# Notebook: editing a nanobody against a Mycoplasmatota thioredoxin

The most distinctive feature of this site is an exposed tryptophan on the target, next to the first cysteine of a Trp-Cys-Gly-Pro-Cys motif. The target is thioredoxin from Mycoplasmatota, a member of a family that uses the paired cysteines of that motif to reduce disulfide bonds. The binder is a nanobody. Its binding was never tested at the bench: every structure and every effect described here was computed by a structure prediction model.

Target sequence: MNKNDNLNLRLIDFYAEWCGPCKVVAKMLEEISGQLTDVVFEKMNVDEDRDSVKNLGITSIPTVILFKNGVEVGRKVGFVFKDVLIAWINDFRN

Starting nanobody, the first parent sequence: QVQLQESGGGLVQAGGSLRLSCAASGSGINIIRGGWYRQAPGKLRELVAAIYSDGSTTYADSVKGRFTISRDNAKNTVYLQMNSLKAEDTAVYYCNAWIDGGDGLIAYWGQGTQVTVSS

In silico complex, binder last:
Amino acid sequence: MNKNDNLNLRLIDFYAEWCGPCKVVAKMLEEISGQLTDVVFEKMNVDEDRDSVKNLGITSIPTVILFKNGVEVGRKVGFVFKDVLIAWINDFRN
Amino acid sequence: QVQLQESGGGLVQAGGSLRLSCAASGSGINIIRGGWYRQAPGKLRELVAAIYSDGSTTYADSVKGRFTISRDNAKNTVYLQMNSLKAEDTAVYYCNAWIDGGDGLIAYWGQGTQVTVSS
Repeated sequence: MNKNDNLNLRLIDFYAEWCGPCKVVAKMLEEISGQLTDVVFEKMNVDEDRDSVKNLGITSIPTVILFKNGVEVGRKVGFVFKDVLIAWINDFRN
Repeated sequence: QVQLQESGGGLVQAGGSLRLSCAASGSGINIIRGGWYRQAPGKLRELVAAIYSDGSTTYADSVKGRFTISRDNAKNTVYLQMNSLKAEDTAVYYCNAWIDGGDGLIAYWGQGTQVTVSS
């Protein structure tokens, strides 16, 4: 999976289709992904992957989890302003 | 802090009916999604039915036409009417609610109520 170690930061946005605040955060992350092209951005629908929700302890949505080299380095729970998200992600970029 | 309390489970003969209730206690409760899940011994927990704030519903194929989910927003309660019960409906039934917490939605779970369908 990581034979190409040039991109080692991954962000997963946990959401549901019926979650209003999730849509706001998803739009922010789409905008950020256009700026931070060295970060892999993914989405996970909590209705579709109950194992990940359970294993990662997701009890609130939206939840954004940041992984570096496959290891969770942090998470943001609930709505967070765009500039806070950018600053947070940048703390882990090389 | 929100607590969910299930009630209405028990022992019933095949072909019978039960009504499960799930009452959310706390102030300012706004249930965005209520649901019932079930888990039989040795099986994974599965969604039985869900109801949304707009009144729309979803059902597992195995219960369609027999079970009806409903809600009473004034009482912060979600119901599951279970008709034409079969032995394969035997399980622990868990209430789930996603409740508006301001900055997002927070999931709560009840402790579960046993439903046993005999014969």

Residues are numbered sequentially along each chain as shown, not by an antibody scheme. The tryptophan is the target's Trp18. In the starting model, the binder's Arg33 (CDR1), Tyr52 (CDR2), Trp98 and Leu105 (both CDR3) all packed against it. Arg33 also formed a salt bridge with the target's Asp47. Further along CDR3, Asp103, Leu105 and Ala107 hydrogen-bonded through their backbones to the target's Phe79, Ile61 and Thr59.

## Tyr52Phe

Tyr52, in CDR2, packed on the target's Trp18. The swap to phenylalanine kept the ring and removed the hydroxyl. The sequence containing Tyr52Phe was predicted to bind the target with unchanged tightness, so the parent sequence stayed as it was. Phe52 still packed on Trp18, which suggests that the hydroxyl contributed little.

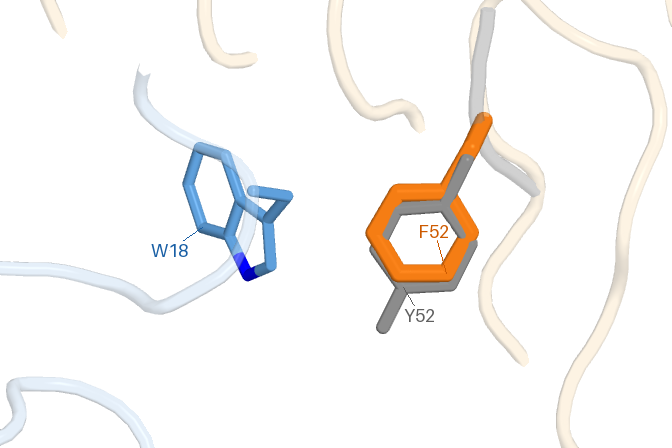
Close-up of Tyr52Phe beside the target's Trp18, with the old side chain in gray, the new one in orange and the target residue in blue. These views use one predicted model apiece and draw its polar contacts as dashes; the text goes by what most predictions agree on, which may be fewer bonds.

## Leu105Gly

Leu105, in CDR3, packed on the target's Trp18, Cys19 and Ile61, and its backbone hydrogen-bonded to Ser60 and to the backbone of Ile61. Glycine removed the whole side chain. Following Leu105Gly, this binder was predicted to bind the target far more weakly, and the swap was dropped. The model gave no reliable placement, so no new contacts could be read. The likely reason is the loss of a greasy side chain from the center of the contact.

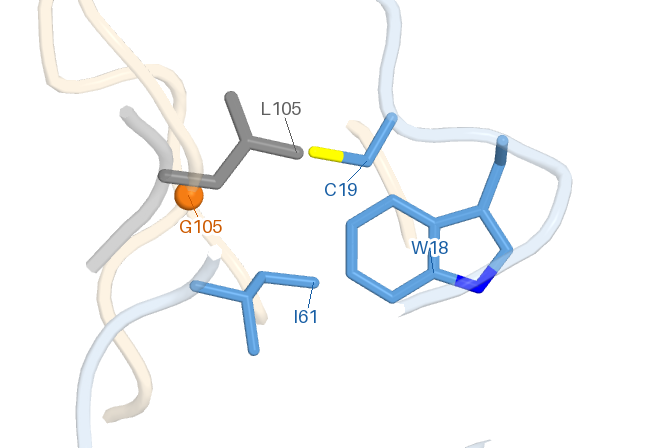
Close-up of Leu105Gly with the target's Trp18, Cys19 and Ile61.

## Ile32Leu

Ile32, in CDR1, made only slight contact with the target's Trp18. Leucine has the same size and greasiness but a different branching. Taken on its own, Ile32Leu appears, in the model, to disfavor binding strongly, and the parent sequence was kept. The variant's pose was too uncertain to interpret, and the parent's slight contact does not explain so large an effect.

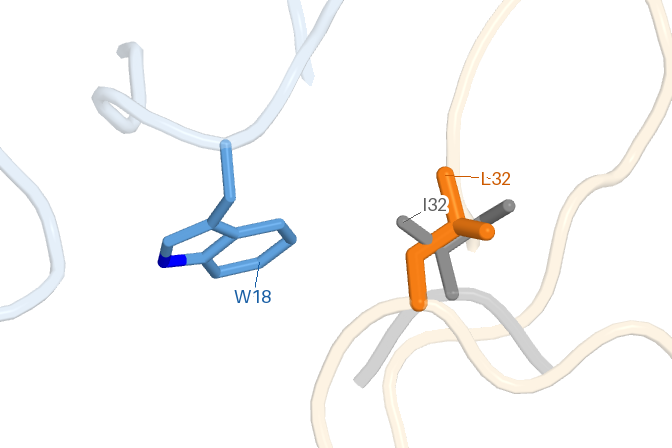
Close-up of Ile32Leu with the target's Trp18.

## Tyr52Phe and Ile106Leu

This variant repeated the ring swap at Tyr52, which packed on the target's Trp18, and added a swap at Ile106 in CDR3, which only grazed Thr59 and Ser60. The sequence containing both was predicted to bind the target more loosely, and neither was carried forward. Phe52 still packed on Trp18, and Leu106 now packed on Ser60. Since Tyr52Phe alone had been neutral, suspicion falls on Ile106Leu, though the contacts do not show why.

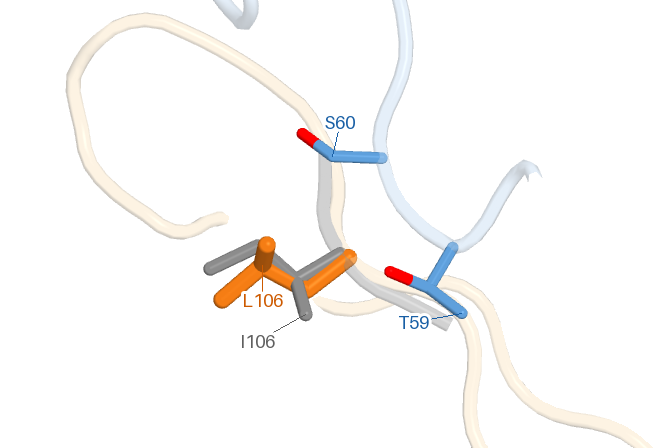
Close-up of Ile106Leu with the target's Thr59 and Ser60.

## Ile32Tyr and Ile106Phe

Two lightly placed isoleucines were exchanged for aromatics: Ile32, beside the target's Trp18, and Ile106, beside Thr59 and Ser60. Following Ile32Tyr and Ile106Phe, this binder was predicted to bind the target far more weakly, and the parent sequence did not change. No dependable pose emerged. Both new side chains are bulkier, which may have crowded the interface, but the pair does not show which one mattered.

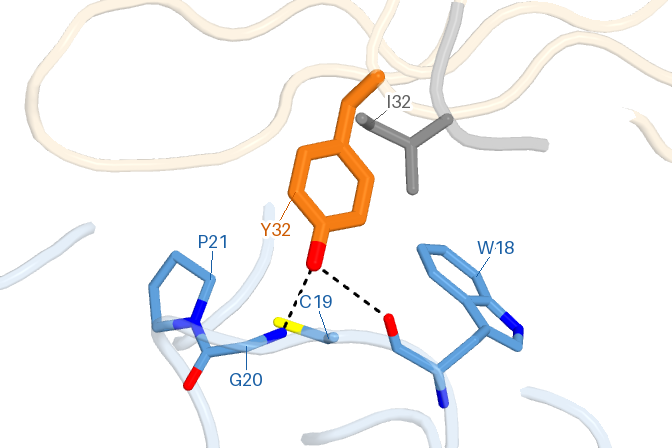
Close-up of Ile32Tyr with the target's Trp18, Cys19, Gly20 and Pro21.

## Tyr52Leu and Ile106Gln

Here Tyr52, packed on the target's Trp18, became an aliphatic leucine, and Ile106, grazing Thr59 and Ser60, became a polar glutamine. Taken together, Tyr52Leu and Ile106Gln appear, in the model, to favor binding, and the double variant became the new parent sequence. Leu52 kept the packing on Trp18. Gln106 hydrogen-bonded through its side chain to Thr59, including that residue's backbone, and the binder's Trp98 now packed on Thr59 as well. The new polar contacts may have helped, but this variant alone cannot divide the credit.

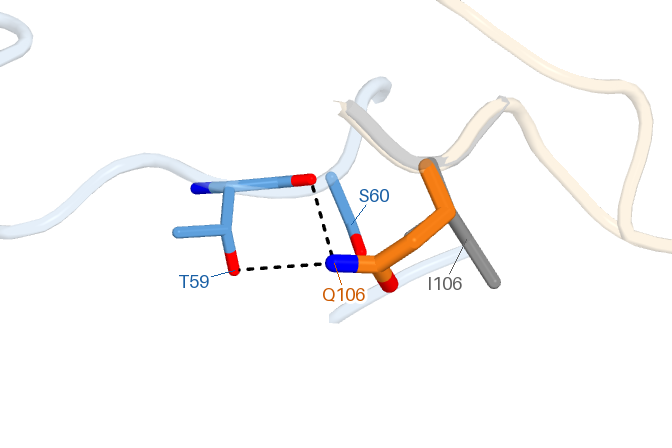
Close-up of Ile106Gln with the target's Thr59 and Ser60.

## Arg33Phe and Leu105Tyr

Arg33, in CDR1, packed on the target's Trp18 and formed a salt bridge with Asp47. Leu105 packed on Trp18, Cys19 and Ile61, with a backbone hydrogen bond to Ile61. Both became aromatic. The sequence containing Arg33Phe and Leu105Tyr was predicted to bind the target much more loosely, and the parent sequence was retained. The model found no trustworthy pose. Phenylalanine has no charge to offer Asp47, a plausible cause, but the two swaps were not separated here.

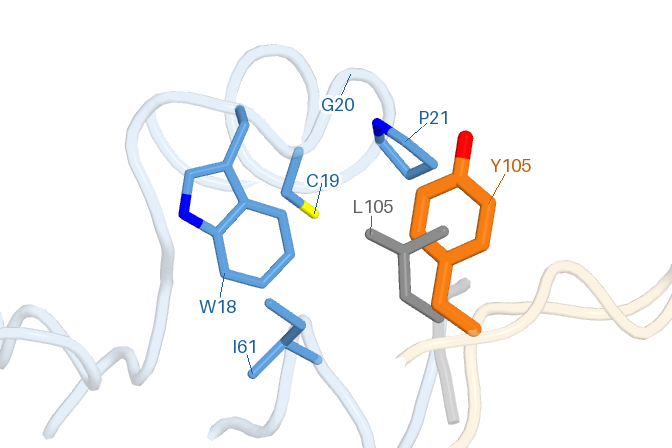
Close-up of Leu105Tyr, the variant laid onto the earlier design's pose, with the target's Trp18, Cys19, Gly20, Pro21 and Ile61.

## Gln106Ile

This swap returned position 106 to isoleucine while keeping Leu52. Gln106 had hydrogen-bonded to the target's Thr59. Following Gln106Ile, this binder was predicted to bind the target as strongly as before, and glutamine stayed in the parent sequence. Ile106 only skimmed Thr59 and Ser60, so the lost hydrogen bonds seem to have been worth little. By inference, most of the earlier predicted gain came from Tyr52Leu.

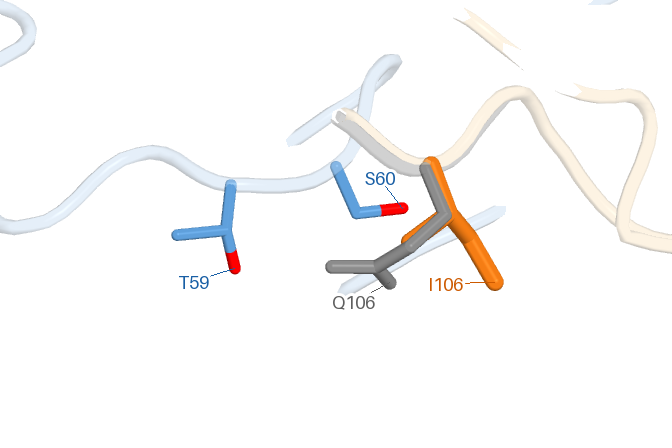
Close-up of Gln106Ile with the target's Thr59 and Ser60.

## Arg33Tyr and Leu105Pro

Arg33 again gave up its packing on the target's Trp18 and its salt bridge with Asp47, this time to tyrosine. Leu105, packed on Trp18, Cys19 and Ile61, became proline. Taken together, Arg33Tyr and Leu105Pro appear, in the model, to disfavor binding strongly, and neither was kept. No pose could be trusted. Lost charge at 33 and proline's rigidity at 105 are both reasonable suspects.

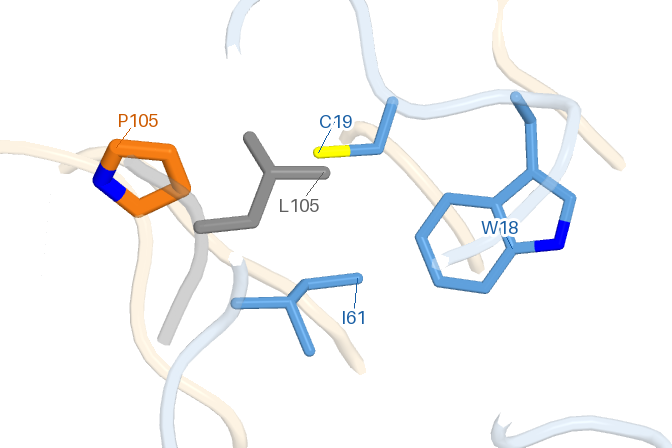
Close-up of Leu105Pro, the variant laid onto the earlier design's pose, with the target's Trp18, Cys19 and Ile61.

## Gly104Arg

Gly104, in CDR3, had no side chain and lay lightly against the target's Pro21, Ile61 and Pro62. Arginine added length and a positive charge. The sequence containing Gly104Arg was predicted to bind the target more tightly, and it became the new parent sequence. Arg104 packed on Val77, a contact that glycine had not made; its longer side chain probably accounts for the gain.

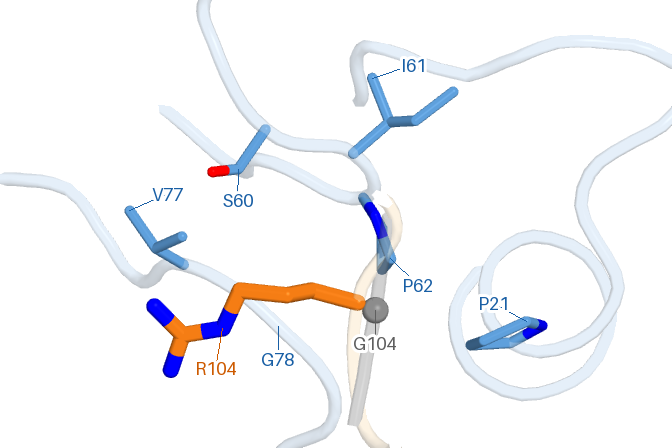
Close-up of Gly104Arg with the target's Pro21, Ser60, Ile61, Pro62, Val77 and Gly78.

## Arg33Ser and Asp103Ser

Arg33 held its place on the target's Trp18 and its salt bridge with Asp47, while Asp103, in CDR3, met Phe79 through a backbone-to-backbone hydrogen bond. Both became serine. Following Arg33Ser and Asp103Ser, this binder was predicted to bind the target far more weakly, and the parent sequence stood. The pose was unreliable. Serine is short and uncharged, so the salt bridge could not survive, but the part played by Asp103 remains unknown.

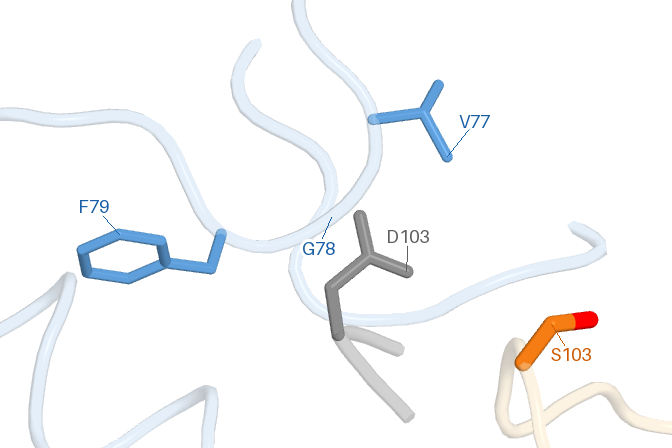
Close-up of Asp103Ser, the variant laid onto the earlier design's pose, with the target's Val77, Gly78 and Phe79.

## Arg104Glu and Leu105Phe

Arg104 packed on the target's Val77. Leu105 packed on Trp18 and Cys19 and kept its backbone hydrogen bond with Ile61. The variant reversed the charge at 104 and put a ring at 105. Taken together, Arg104Glu and Leu105Phe appear, in the model, to disfavor binding strongly, and both were set aside. Yet Phe105 kept the old contacts and added Pro21, Glu104 packed on Ser60, and the binder's Ile32 and Trp98 gained packing on Trp18 and Val46. The contacts therefore do not explain the drop; the reversed charge is one possibility.

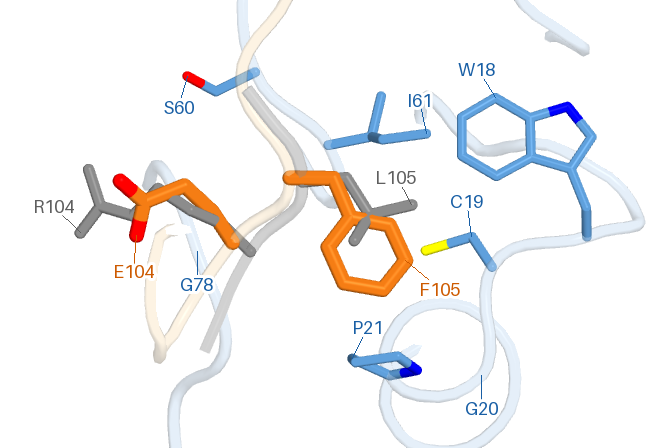
Close-up of Leu105Phe and Arg104Glu with the target's Trp18, Cys19, Gly20, Pro21, Ser60, Ile61 and Gly78.

## Trp98Ile

Trp98, in CDR3, packed on the target's Trp18, Thr59, Ser60 and Ile61. Isoleucine is also greasy, but much smaller and not aromatic. The sequence containing Trp98Ile was predicted to bind the target much more loosely, and tryptophan stayed. No confident contacts could be assigned. The probable reason is that isoleucine is too small to cover the same surface.

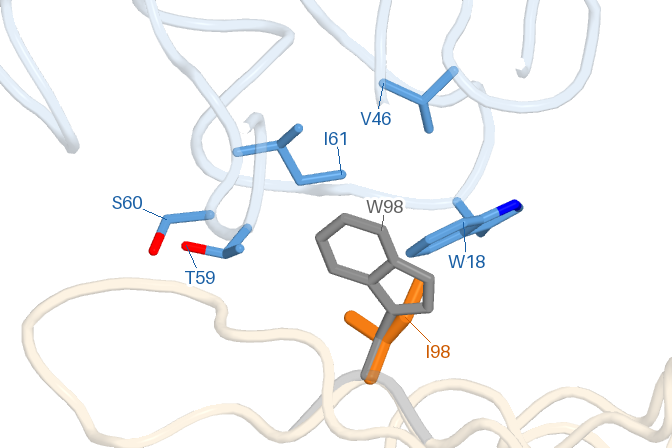
Close-up of Trp98Ile, the variant laid onto the earlier design's pose, with the target's Trp18, Val46, Thr59, Ser60 and Ile61.

## Leu105Tyr

This swap had appeared before only alongside Arg33Phe. Leu105 packed on the target's Trp18 and Cys19, with its backbone bonded to that of Ile61. Following Leu105Tyr, this binder was predicted to bind the target as strongly as before, and leucine was retained. Tyr105 kept those contacts and added Pro21, while the binder's Ile32 packed on Trp18 and Arg104 on Ser60. A large aromatic seems tolerated here, which points to the loss of Arg33 as the likelier fault in the earlier pair.

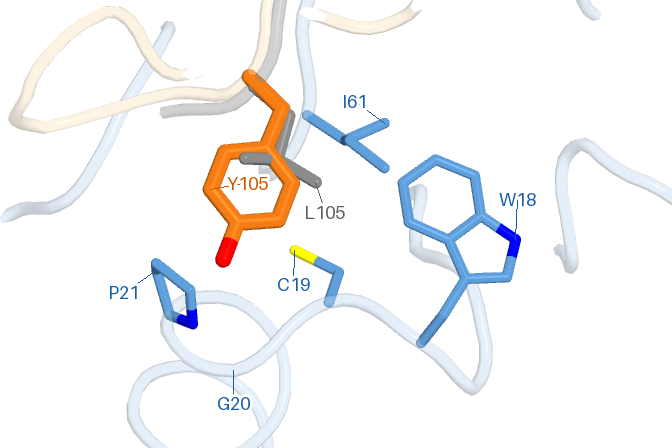
Close-up of Leu105Tyr with the target's Trp18, Cys19, Gly20, Pro21 and Ile61.

## Arg104Pro

Arg104 packed on the target's Val77. Proline is short, uncharged and rigid. Taken on its own, Arg104Pro appears, in the model, to disfavor binding strongly, and arginine stayed. The variant had no dependable pose. Glycine had been workable at this position, so losing the arginine contact is probably not the whole story; proline's stiffness may have disturbed the loop.

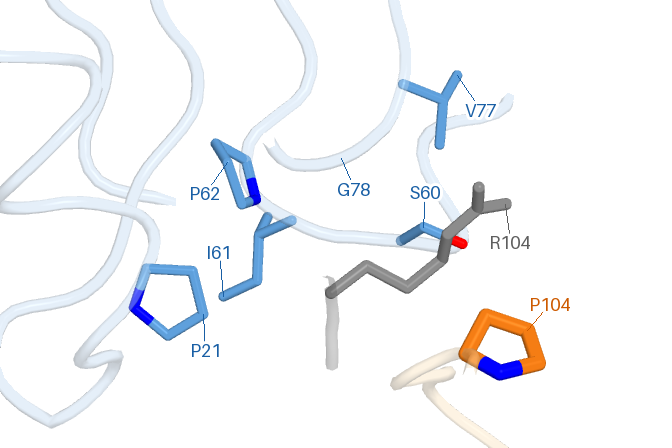
Close-up of Arg104Pro, the variant laid onto the earlier design's pose, with the target's Pro21, Ser60, Ile61, Pro62, Val77 and Gly78.

## Arg33Trp and Leu105Asn

Arg33, on the target's Trp18 and paired with Asp47, became tryptophan. Leu105, on Trp18 and Cys19, became the polar asparagine. The sequence containing Arg33Trp and Leu105Asn was predicted to bind the target much more loosely, and the parent sequence was unchanged. The model offered no clear pose. The charge at 33 and the greasy side chain at 105 were lost together, so the damage cannot be apportioned.

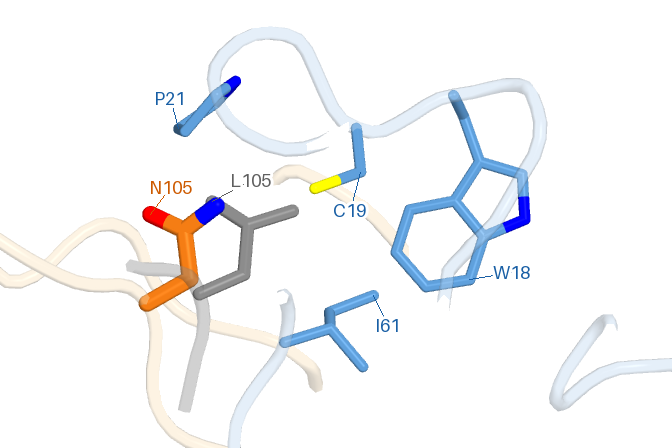
Close-up of Leu105Asn, the variant laid onto the earlier design's pose, with the target's Trp18, Cys19, Pro21 and Ile61.

## Gln106Ile and Ala107Glu

Gln106 hydrogen-bonded to the target's Thr59 and Ser60. Ala107 packed on Thr59 and shared a backbone-to-backbone hydrogen bond with it. Following Gln106Ile and Ala107Glu, this binder was predicted to bind the target more strongly, and both swaps entered the parent sequence. Glu107 formed a salt bridge with Arg50 and kept the backbone bond to Thr59. Ile106 made only light contact, Arg104 gained packing on Ser60, and Trp98 lost its packing on Thr59. Because Gln106Ile had been neutral in an earlier parent, the new charge pair is the likelier source of the gain.

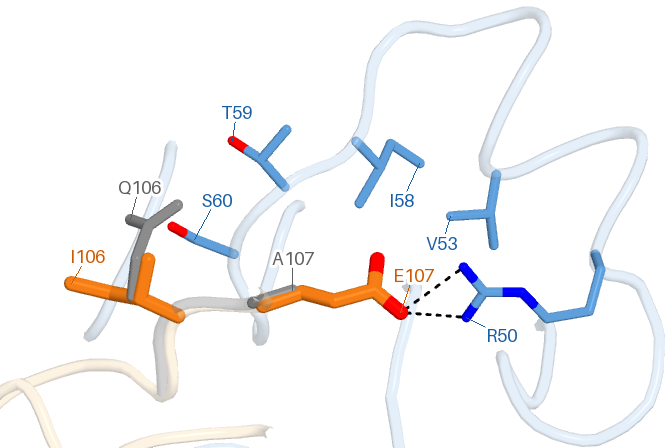
Close-up of Ala107Glu and Gln106Ile with the target's Arg50, Val53, Ile58, Thr59 and Ser60.

## Arg33Asn

Arg33 still packed on the target's Trp18 and formed a salt bridge with Asp47. Asparagine is polar but shorter and uncharged. Taken on its own, Arg33Asn appears, in the model, to disfavor binding strongly, and arginine was kept. The binder's pose shifted, and Asn33 made only slight contact with Trp18. Losing the positive charge opposite Asp47 is the simplest explanation.

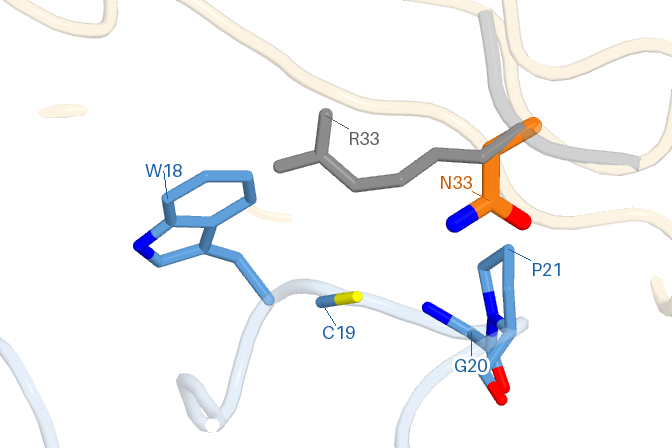
Close-up of Arg33Asn, the old binder laid onto the new pose, with the target's Trp18, Cys19, Gly20 and Pro21.

## The final sequence

The best design was the parent sequence left after Arg33Asn. It differs from the start by Tyr52Leu, Gly104Arg and Ala107Glu, with position 106 back at isoleucine, and it was predicted to bind far more tightly than the starting nanobody.

Final nanobody: QVQLQESGGGLVQAGGSLRLSCAASGSGINIIRGGWYRQAPGKLRELVAAILSDGSTTYADSVKGRFTISRDNAKNTVYLQMNSLKAEDTAVYYCNAWIDGGDRLIEYWGQGTQVTVSS

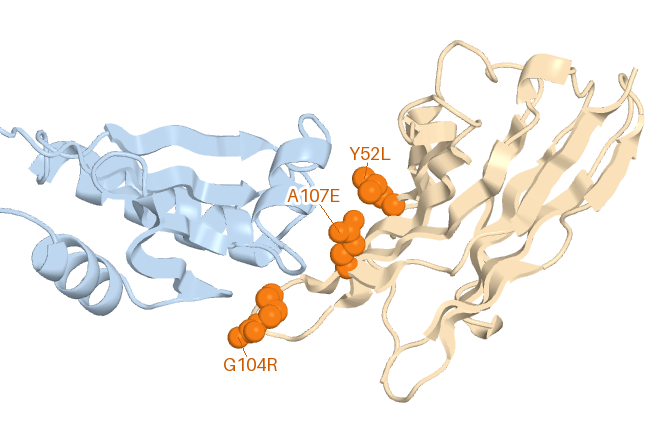
The whole final complex, with the target in pale blue, the binder in pale orange, and the side chains that differ from the start as orange spheres.

## What this target wants from a binder

The predictions favor a binder that surrounds the target's Trp18 and adds matched charges around it. At position 33 they favor arginine, which can pack on Trp18 and pair with Asp47. Every variant that lost it was predicted to be far weaker, though only Arg33Asn tested that loss alone.

At 98 they favor tryptophan over the smaller isoleucine, the only alternative tried. At 105 they favor a large side chain with greasy surface: leucine and tyrosine were predicted equal, while glycine was far worse. Proline, asparagine and phenylalanine failed there only in company, so their own effects are unsettled. At 52 either ring works, and leucine looks better still.

At 104 arginine is favored over glycine, and proline is best avoided. Glutamate is doubtful, having been tried only with Leu105Phe. At 107 glutamate is favored for its salt bridge with Arg50, with slight doubt because it arrived alongside Gln106Ile. Position 106 accepts isoleucine or glutamine, while leucine is suspect. Ile32 is best left alone: even leucine was predicted to be very costly, for reasons the contacts do not reveal. Asp103 was changed only together with Arg33, so its side chain remains an open question.